Designing a minibinder against the COG4639 predicted kinase

Target sequence: MNKLYVLVGIPGSGKSTWVANQRWDWSKTAVVSTDGLVEDYAKSVGKTYSEVFDEYMPTAVKLMAEQVQEARDAGKDIVWDQTSTTVASRAKKFKMLPDYQAIAVVFKTPDDEELRRRLRSRPGKVIPQRVIYQMKEHWQTPTLEEGFAEIWNT

Starting binder sequence: MEDEVEEAIEMMRRIKRLIRRRRRRSRSERDKQIVEELPFILILFAKNIIDSDEAEILVKSALKQ

Here is the predicted structure of the unmutated complex.
């Protein structure tokens, strides 16, 4: 049975660092993530968020789905690199991959000072504090009752 | 898989209409603040940092303020 690693953490909680520090066998494991490609395009063409959104939203959504489908077709374990902070969000991933054994990989939220430091050090990535507050407010800690076989605390 | 993608796209189209409607009718400083937050939530979704379920929750929370 293939494994689905659902990363659970807000932006700046250390997910990408954790993924990079694991010793993955890329013949058996795929990371599902679309990195900064959309961001680079928006910057290069000097468009408004609305214009970029219209051009890239369908592409971004399709790219994520394509990565998942390719990994599944190749019979690979999947590392799902999104925030996945709610039960509803995680349940949709289980529905997409019903034959996978799910493992939660939970990332602690840094305190506000450390989080601000981490997010500021990333090029062009300032998240409004109210958006971060709302992510914390809607946070639902993973449980085995959701359907996870294991919960890993990093 | 294709159904989930279509649902996400339709969700984001609905959110775009809400942004346009609020922007046209923005009359208070609070409404202006909400309109400024929504585009940022959609940018997080466009980068696949958050999924559509998270984006919807954040947008609904912003609109309730």
């Amino acid at each position: 049975m293939n494994k689905l690693y659902v990363l659970v953490g807000i932006p700046g909680s250390g997910k990408s660092t954790w993924v990079a520090n694991q010793r993955w066998d890329w013949s058996k494991t795929a990371v599902v993530s679309t990195d900064g490609l959309v961001e680079d395009y928006a910057k290069s063409v000097g468009k408004t968020y609305s214009e970029v959104f219209d051009e890239y939203m369908p592409t971004a959504v399709k790219l994520m789905a394509e990565q998942v489908q390719e990994a599944r077709d190749a019979g690979k374990d999947i590392v799902w690199d999104q925030t996945s902070t709610t039960v509803a969000s995680r349940a949709k991933k289980f529905k997409m991959l019903p034959d996978y054994q799910a493992i939660a990989v939970v990332f602690k939220t840094p305190d506000d000072e450390e989080l601000r430091r981490r997010l500021r050090s990333r090029p062009g990535k300032v998240i409004p504090q109210r958006v971060i507050y709302q992510m914390k407010e809607h946070w639902q800690t993973p449980t085995l009752e959701e359907g996870f076989a294991e919960i890993w605390n990093t | 898989m294709e159904d989930e993608v279509e649902e996400a796209i339709e969700m984001m189209r609905r959110i775009k209409r809400l942004i346009r409607r609020r922007r046209r009718r923005s009359r208070s400083e609070r409404d202006k603040q909400i309109v400024e937050e929504l585009p940022f939530i959609l940018i997080l979704f466009a980068k696949n940092i958050i999924d559509s379920d998270e984006a919807e929750i954040l947008v609904k929370s912003a609109l309730k303020q």

Every structure here is a prediction, and every gain, loss or tie is computed rather than measured.

1. Q: What does Ile9Val+Leu44Gln do to the starting binder? A: It performs about the same in silico, so the starting design remains the parent sequence. The shorter Val9 gives up contact with target Val61 and only grazes Pro58, while polar Gln44 loses the hydrophobic contact with target Ile127. Binder Glu37 and Phe40 gain contact with target Val131, which may compensate.

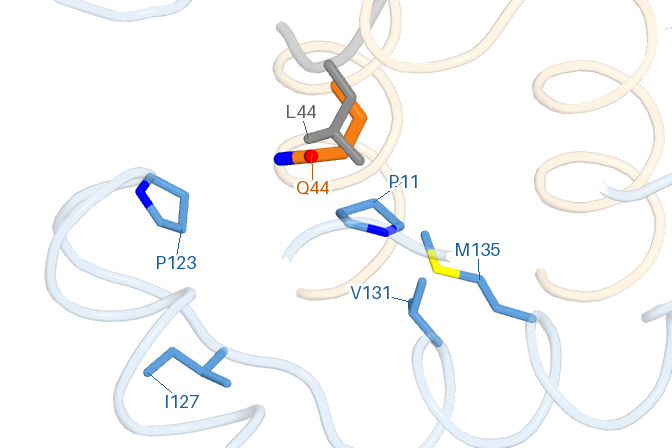
Leu44Gln near target Pro11 and Ile127, with the old side chain gray, the new one orange and target residues blue. Dashes in these pictures mark polar contacts in a single prediction; the text counts only contacts that most of the models share.

2. Q: How does Glu4Leu+Glu37Arg+Asp51Leu fare? A: It underperforms the parent sequence in silico and is dropped. No reliable pose emerges, so only the old contacts offer clues. Binder Glu4 rests against target Met96, while Glu37 and Asp51 form salt bridges with target Arg130 and Lys93. Removing those acids, and putting a positive charge near Arg130, plausibly spoils the charge match.

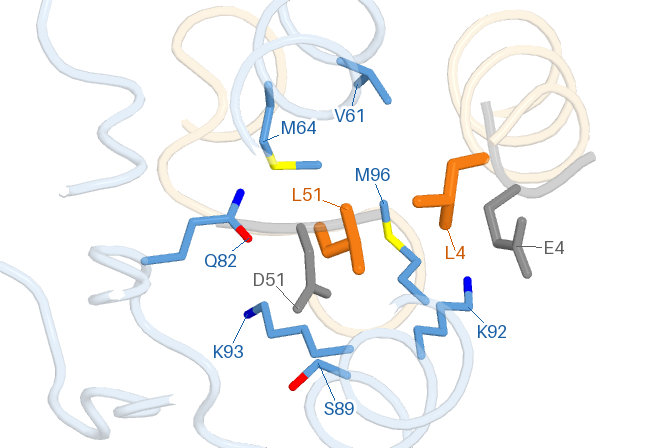
Asp51Leu and Glu4Leu, with target Ser89, Lys92, Lys93 and Met96.

3. Q: What happens with Ala46Gly+Ser61Ala? A: The pair outperforms in silico and becomes the parent sequence. In the binder's second helix, Ala46 touches target Phe53, whereas Gly46 only brushes that region. In the third helix, Ala61 trades serine's hydrogen bond to target His138 for contact with Gln134 and a backbone hydrogen bond to Arg130. Smaller residues may let the helices settle differently, but neither edit is tested alone.

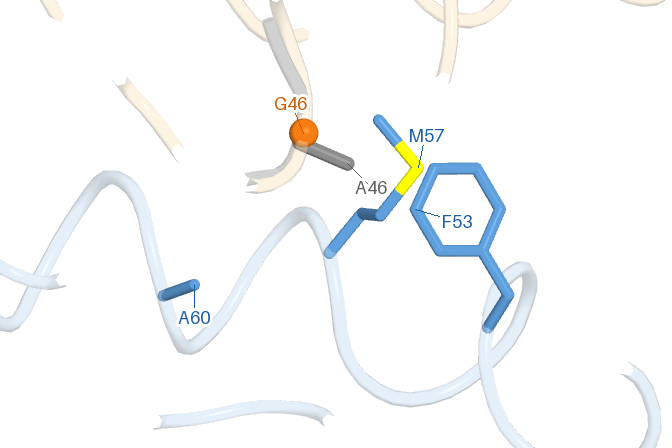
Ala46Gly beside target Phe53, Met57 and Ala60.

4. Q: What is the effect of Ala8Ile+Lys47Asn+Glu54Asp? A: The variant underperforms by a wide margin in silico, with no dependable pose, and is discarded. In the parent sequence, Ala8 lies against target Val61, Lys47 pairs with target Glu39, and Glu54 hydrogen-bonds to the target's Thr83–Thr85 loop. Aspartate keeps the charge but is one carbon shorter, so it may not reach that loop. Added bulk at binder position 8 or the lost charge at 47 could also matter.

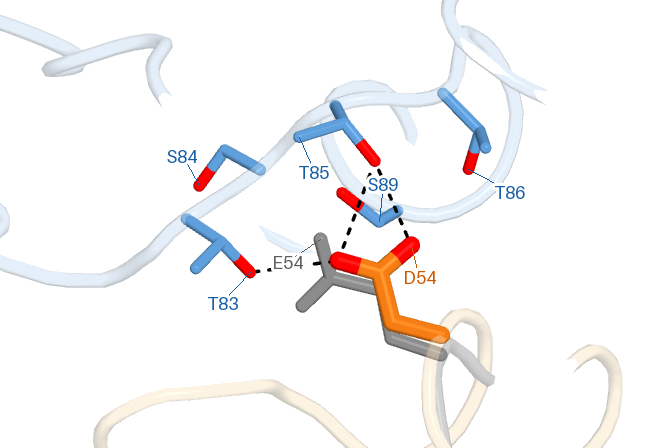
Glu54Asp beside target Thr83, Ser84, Thr85 and Ser89.

5. Q: Where does Glu37Leu+Leu44Phe leave the design? A: It underperforms in silico, and the parent sequence stays. Binder Leu37 touches target Pro128 and Arg130 but cannot keep glutamate's salt bridge to Arg130. Phe44 retains contact with target Ile127 and adds Val131. The new hydrophobic contacts apparently do not repay the lost charge pair, although binder Ala61 also loses its backbone hydrogen bond to Arg130.

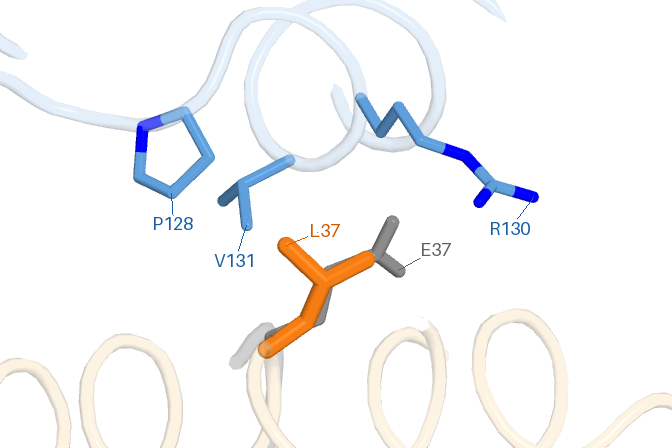
Glu37Leu with target Pro128, Arg130 and Val131.

6. Q: What does Glu36Tyr do? A: This edit outperforms the parent sequence in silico and is carried forward. Binder Glu36 hardly reaches target Pro128, whereas Tyr36 rests against it, and nearby Phe40 gains contact with target Val126. Aromatic rings sit well on proline, which probably explains the benefit. As the only edit here, the tyrosine earns the credit.

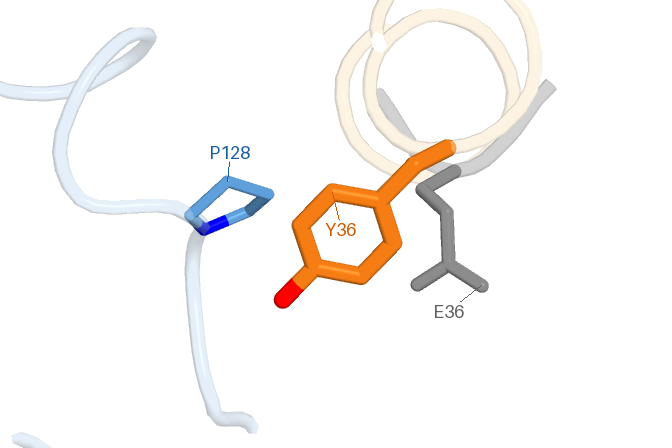
Glu36Tyr next to target Pro128.

7. Q: How does the binder respond to Ser52Val+Asp53Gln+Glu54Lys? A: In silico it underperforms severely and cannot be placed reliably, so the edits are dropped. At the start of the binder's third helix, Ser52 hydrogen-bonds to target Lys92, Asp53 forms a salt bridge with it, and Glu54 engages the target's Thr83–Thr85 loop. Lysine cannot accept hydrogen bonds as glutamate does, and this lysine-bearing surface probably disfavors the shift toward positive charge.

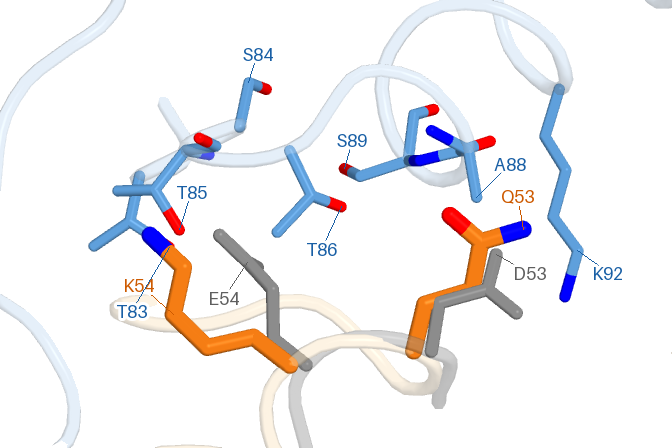
Glu54Lys and Asp53Gln laid onto the parent sequence's pose, with target Thr83, Thr85, Ser89 and Lys92.

8. Q: What comes of Leu42Met+Ala61Ser? A: The result underperforms in silico and is not kept. Binder Leu42 touches both Phe53 and Met57 of the target, but Met42 holds only Phe53. Ser61 keeps alanine's contacts and adds a hydrogen bond to target Gln134. Thinner hydrophobic packing may be the cost, though the return to serine could also contribute.

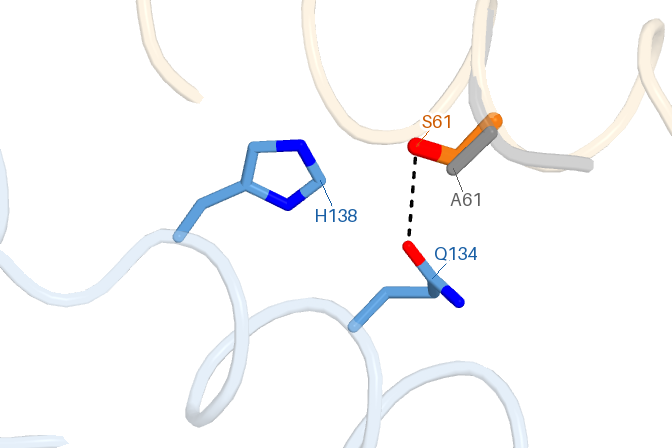
Ala61Ser near target Gln134 and His138.

9. Q: How does Leu42Lys+Ile43Val+Ala61Ile compare with the parent sequence? A: It underperforms heavily in silico and is set aside. Binder Lys42 gains a salt bridge with target Asp54 but loses Met57, and the shorter Val43 barely reaches target Phe53. Ile61 adds contact with target His138 while losing the backbone hydrogen bond to Arg130. A new salt bridge seems a poor exchange for that packing and backbone bonding.

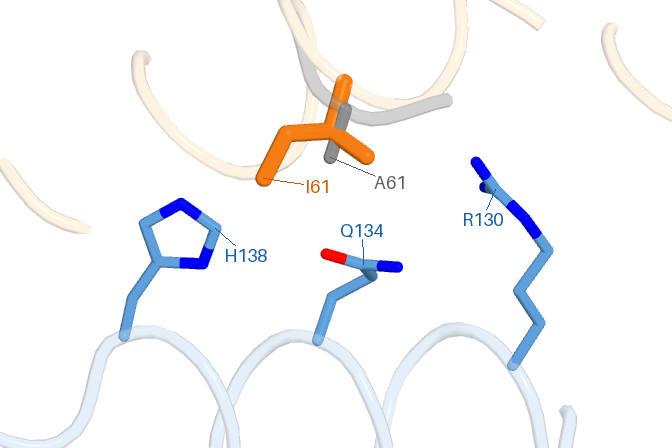
Ala61Ile with target Arg130, Gln134 and His138.

10. Q: What follows from Leu44Ile+Gly46Phe+Asp53Gln? A: The design underperforms greatly in silico, leaving the parent sequence in place. Binder Ile44 still touches target Ile127, and Phe46 reaches widely across target Val38, Tyr49, Phe53, Tyr56, Met57 and Ala60. Gln53 loses the salt bridge to target Lys92, and binder Lys47 loses its backbone hydrogen bond to target Thr34. The ring may crowd a tight spot, or the lost polar bonds may dominate; more contact does not guarantee a better prediction.

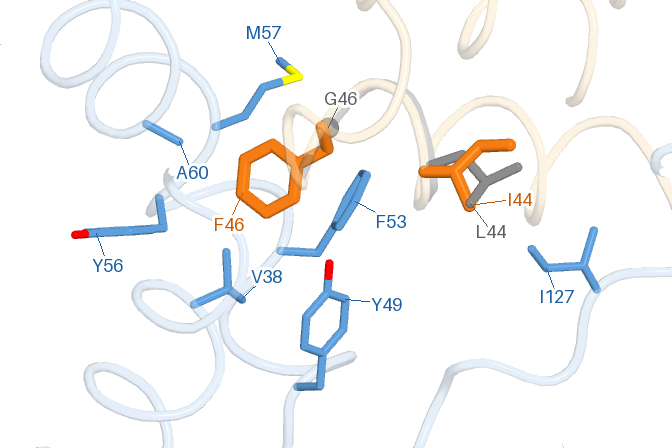
Gly46Phe and Leu44Ile, with target Tyr49, Phe53, Met57 and Ile127.

11. Q: What about Arg23Lys? A: It roughly ties with the parent sequence in silico and is not adopted. Neither side chain at this position in the binder's first helix makes lasting contact with the target. The swap also preserves positive charge, so little change is chemically reasonable.

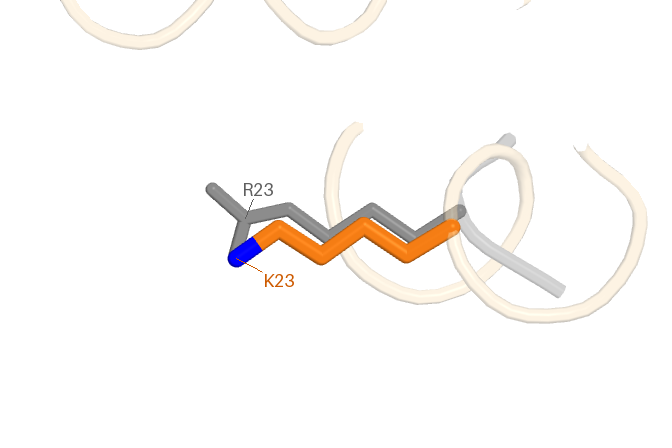
Arg23Lys, with no target residue close enough to be drawn.

12. Q: How does Lys16Ala+Asp51Ile perform? A: With these edits the binder underperforms sharply in silico and has no trustworthy pose, so neither is kept. Binder Lys16 forms a salt bridge with target Asp54, while Asp51 hydrogen-bonds to target Ser89 and pairs with Lys93. Nonpolar side chains can supply none of these bonds. Both hydrophobic replacements of Asp51 accompany an uncertain pose, suggesting that the acid matters, though neither is tested alone.

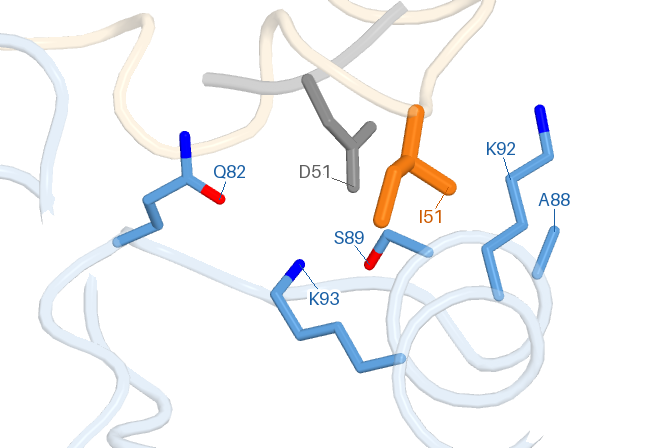
Asp51Ile among target Ser89, Lys92 and Lys93.

13. Q: What does Ile49Thr change? A: Performance in silico is essentially level, and the parent sequence is retained. This residue, in the loop between the binder's second and third helices, hydrogen-bonds to target Thr83 through its backbone. Threonine keeps those bonds, which suggests that the main chain matters more here than the choice between these two branched side chains.

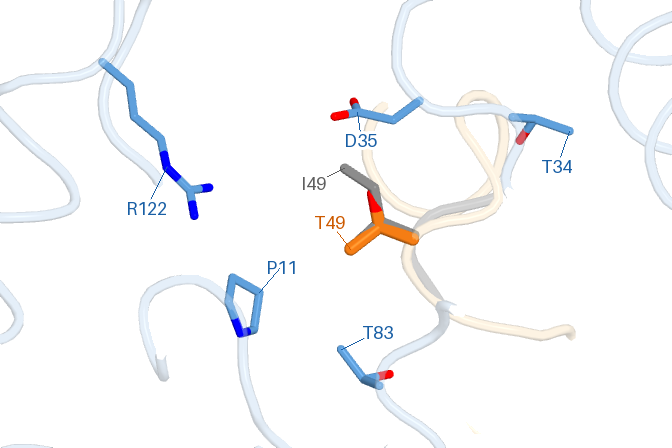
Ile49Thr near target Thr34, Asp35 and Thr83.

14. Q: What results from Leu42Met+Leu58Lys+Ala61Ile? A: This combination underperforms by far in silico and is dropped. The binder adopts a different pose, with Met42 moving from target Phe53 and Met57 to Asp54 and Pro58. Neither Lys58 nor Ile61 holds on to the target. Binder Leu58 normally lies against target Gln134 and Met135, so a charge there, with added bulk at position 61, may dislodge the third helix.

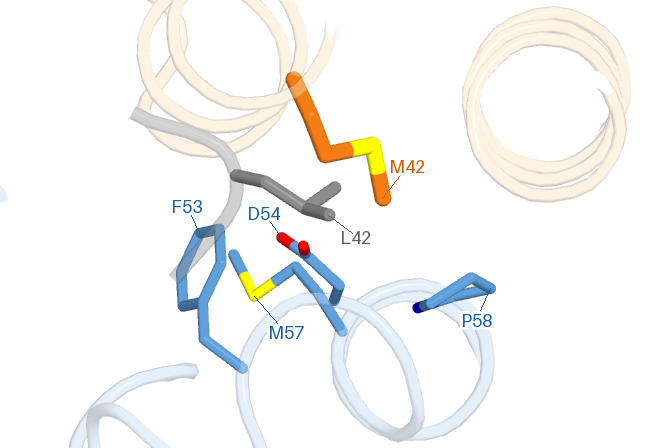
Leu42Met with target Phe53, Asp54, Met57 and Pro58.

15. Q: How does the design fare with Ile43Arg+Phe45Leu+Lys47Arg? A: It outperforms in silico and becomes the parent sequence. Binder Arg43 maintains contact with target Phe53, and position 45 has no persistent target contact before or after. Arg47 keeps lysine's links to target Thr34, Glu39 and Tyr49, adding a salt bridge to Asp35 and contact with Lys125, despite their like charges. Arginine's broad charged tip plausibly suits the neighboring acids, but no variant isolates its contribution.

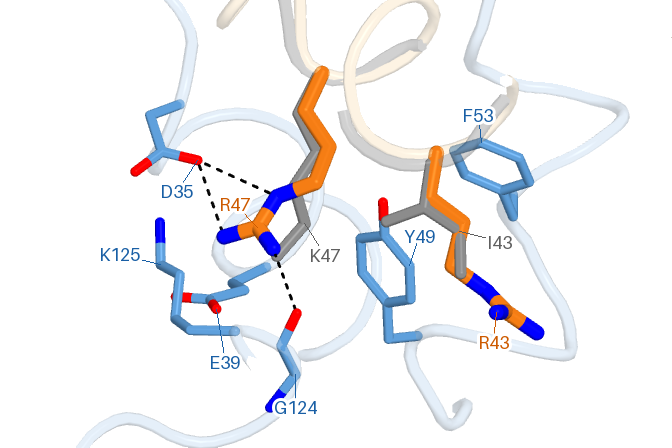
Lys47Arg and Ile43Arg, with target Asp35, Glu39, Tyr49, Phe53 and Lys125.

16. Q: What is the outcome of Glu37Ala+Arg47Tyr+Glu54Val? A: It underperforms drastically in silico, and the parent sequence stands. Binder Ala37 loses the salt bridge to target Arg130. Tyr47 touches target Val38, Tyr49 and Lys125 but cannot form salt bridges with Asp35 and Glu39. Val54 forfeits the hydrogen bonds to the target's Thr83–Thr85 loop. These polar losses probably add up, though their shares are unknown.

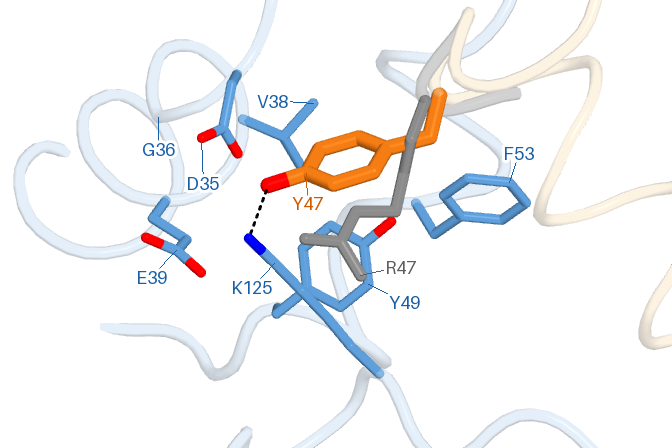
Arg47Tyr among target Asp35, Val38, Glu39, Tyr49 and Lys125.

The best design overall comes from trial 15 and carries Glu36Tyr+Ile43Arg+Phe45Leu+Ala46Gly+Lys47Arg+Ser61Ala. It far outperforms the starting binder in silico, and its interface is predicted with confidence.

Final binder sequence: MEDEVEEAIEMMRRIKRLIRRRRRRSRSERDKQIVYELPFILRLLGRNIIDSDEAEILVKAALKQ

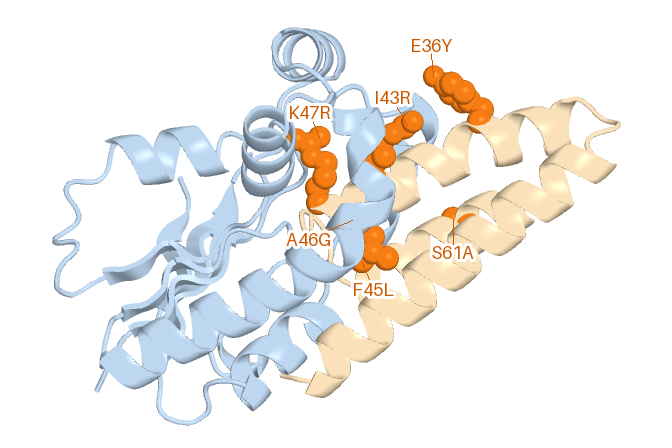
The final complex, with the target pale blue, the binder pale orange and side chains that differ from the start as orange spheres.

What this target wants, according to the predictions, is well-placed charge supported by hydrophobic packing. They favor binder Glu54 at the target's Thr83–Thr85 loop, Asp51 and Asp53 facing target Lys93 and Lys92, and Glu37 facing target Arg130. Positive charge suits binder position 47, where arginine reaches target Asp35 and Glu39, and position 16, opposite target Asp54. The backbone of binder residue 49 should stay paired with target Thr83.

For packing, the predictions favor binder Tyr36 on target Pro128, Leu42 on target Phe53 and Met57, and Leu58 on target Gln134 and Met135, with small residues at binder positions 46 and 61. They argue against shortening Glu54, neutralizing or reversing the paired charges, putting lysine in place of those leucines, and enlarging the small residues. Most of these preferences are inferred from combined edits, with Tyr36 the only gain shown on its own.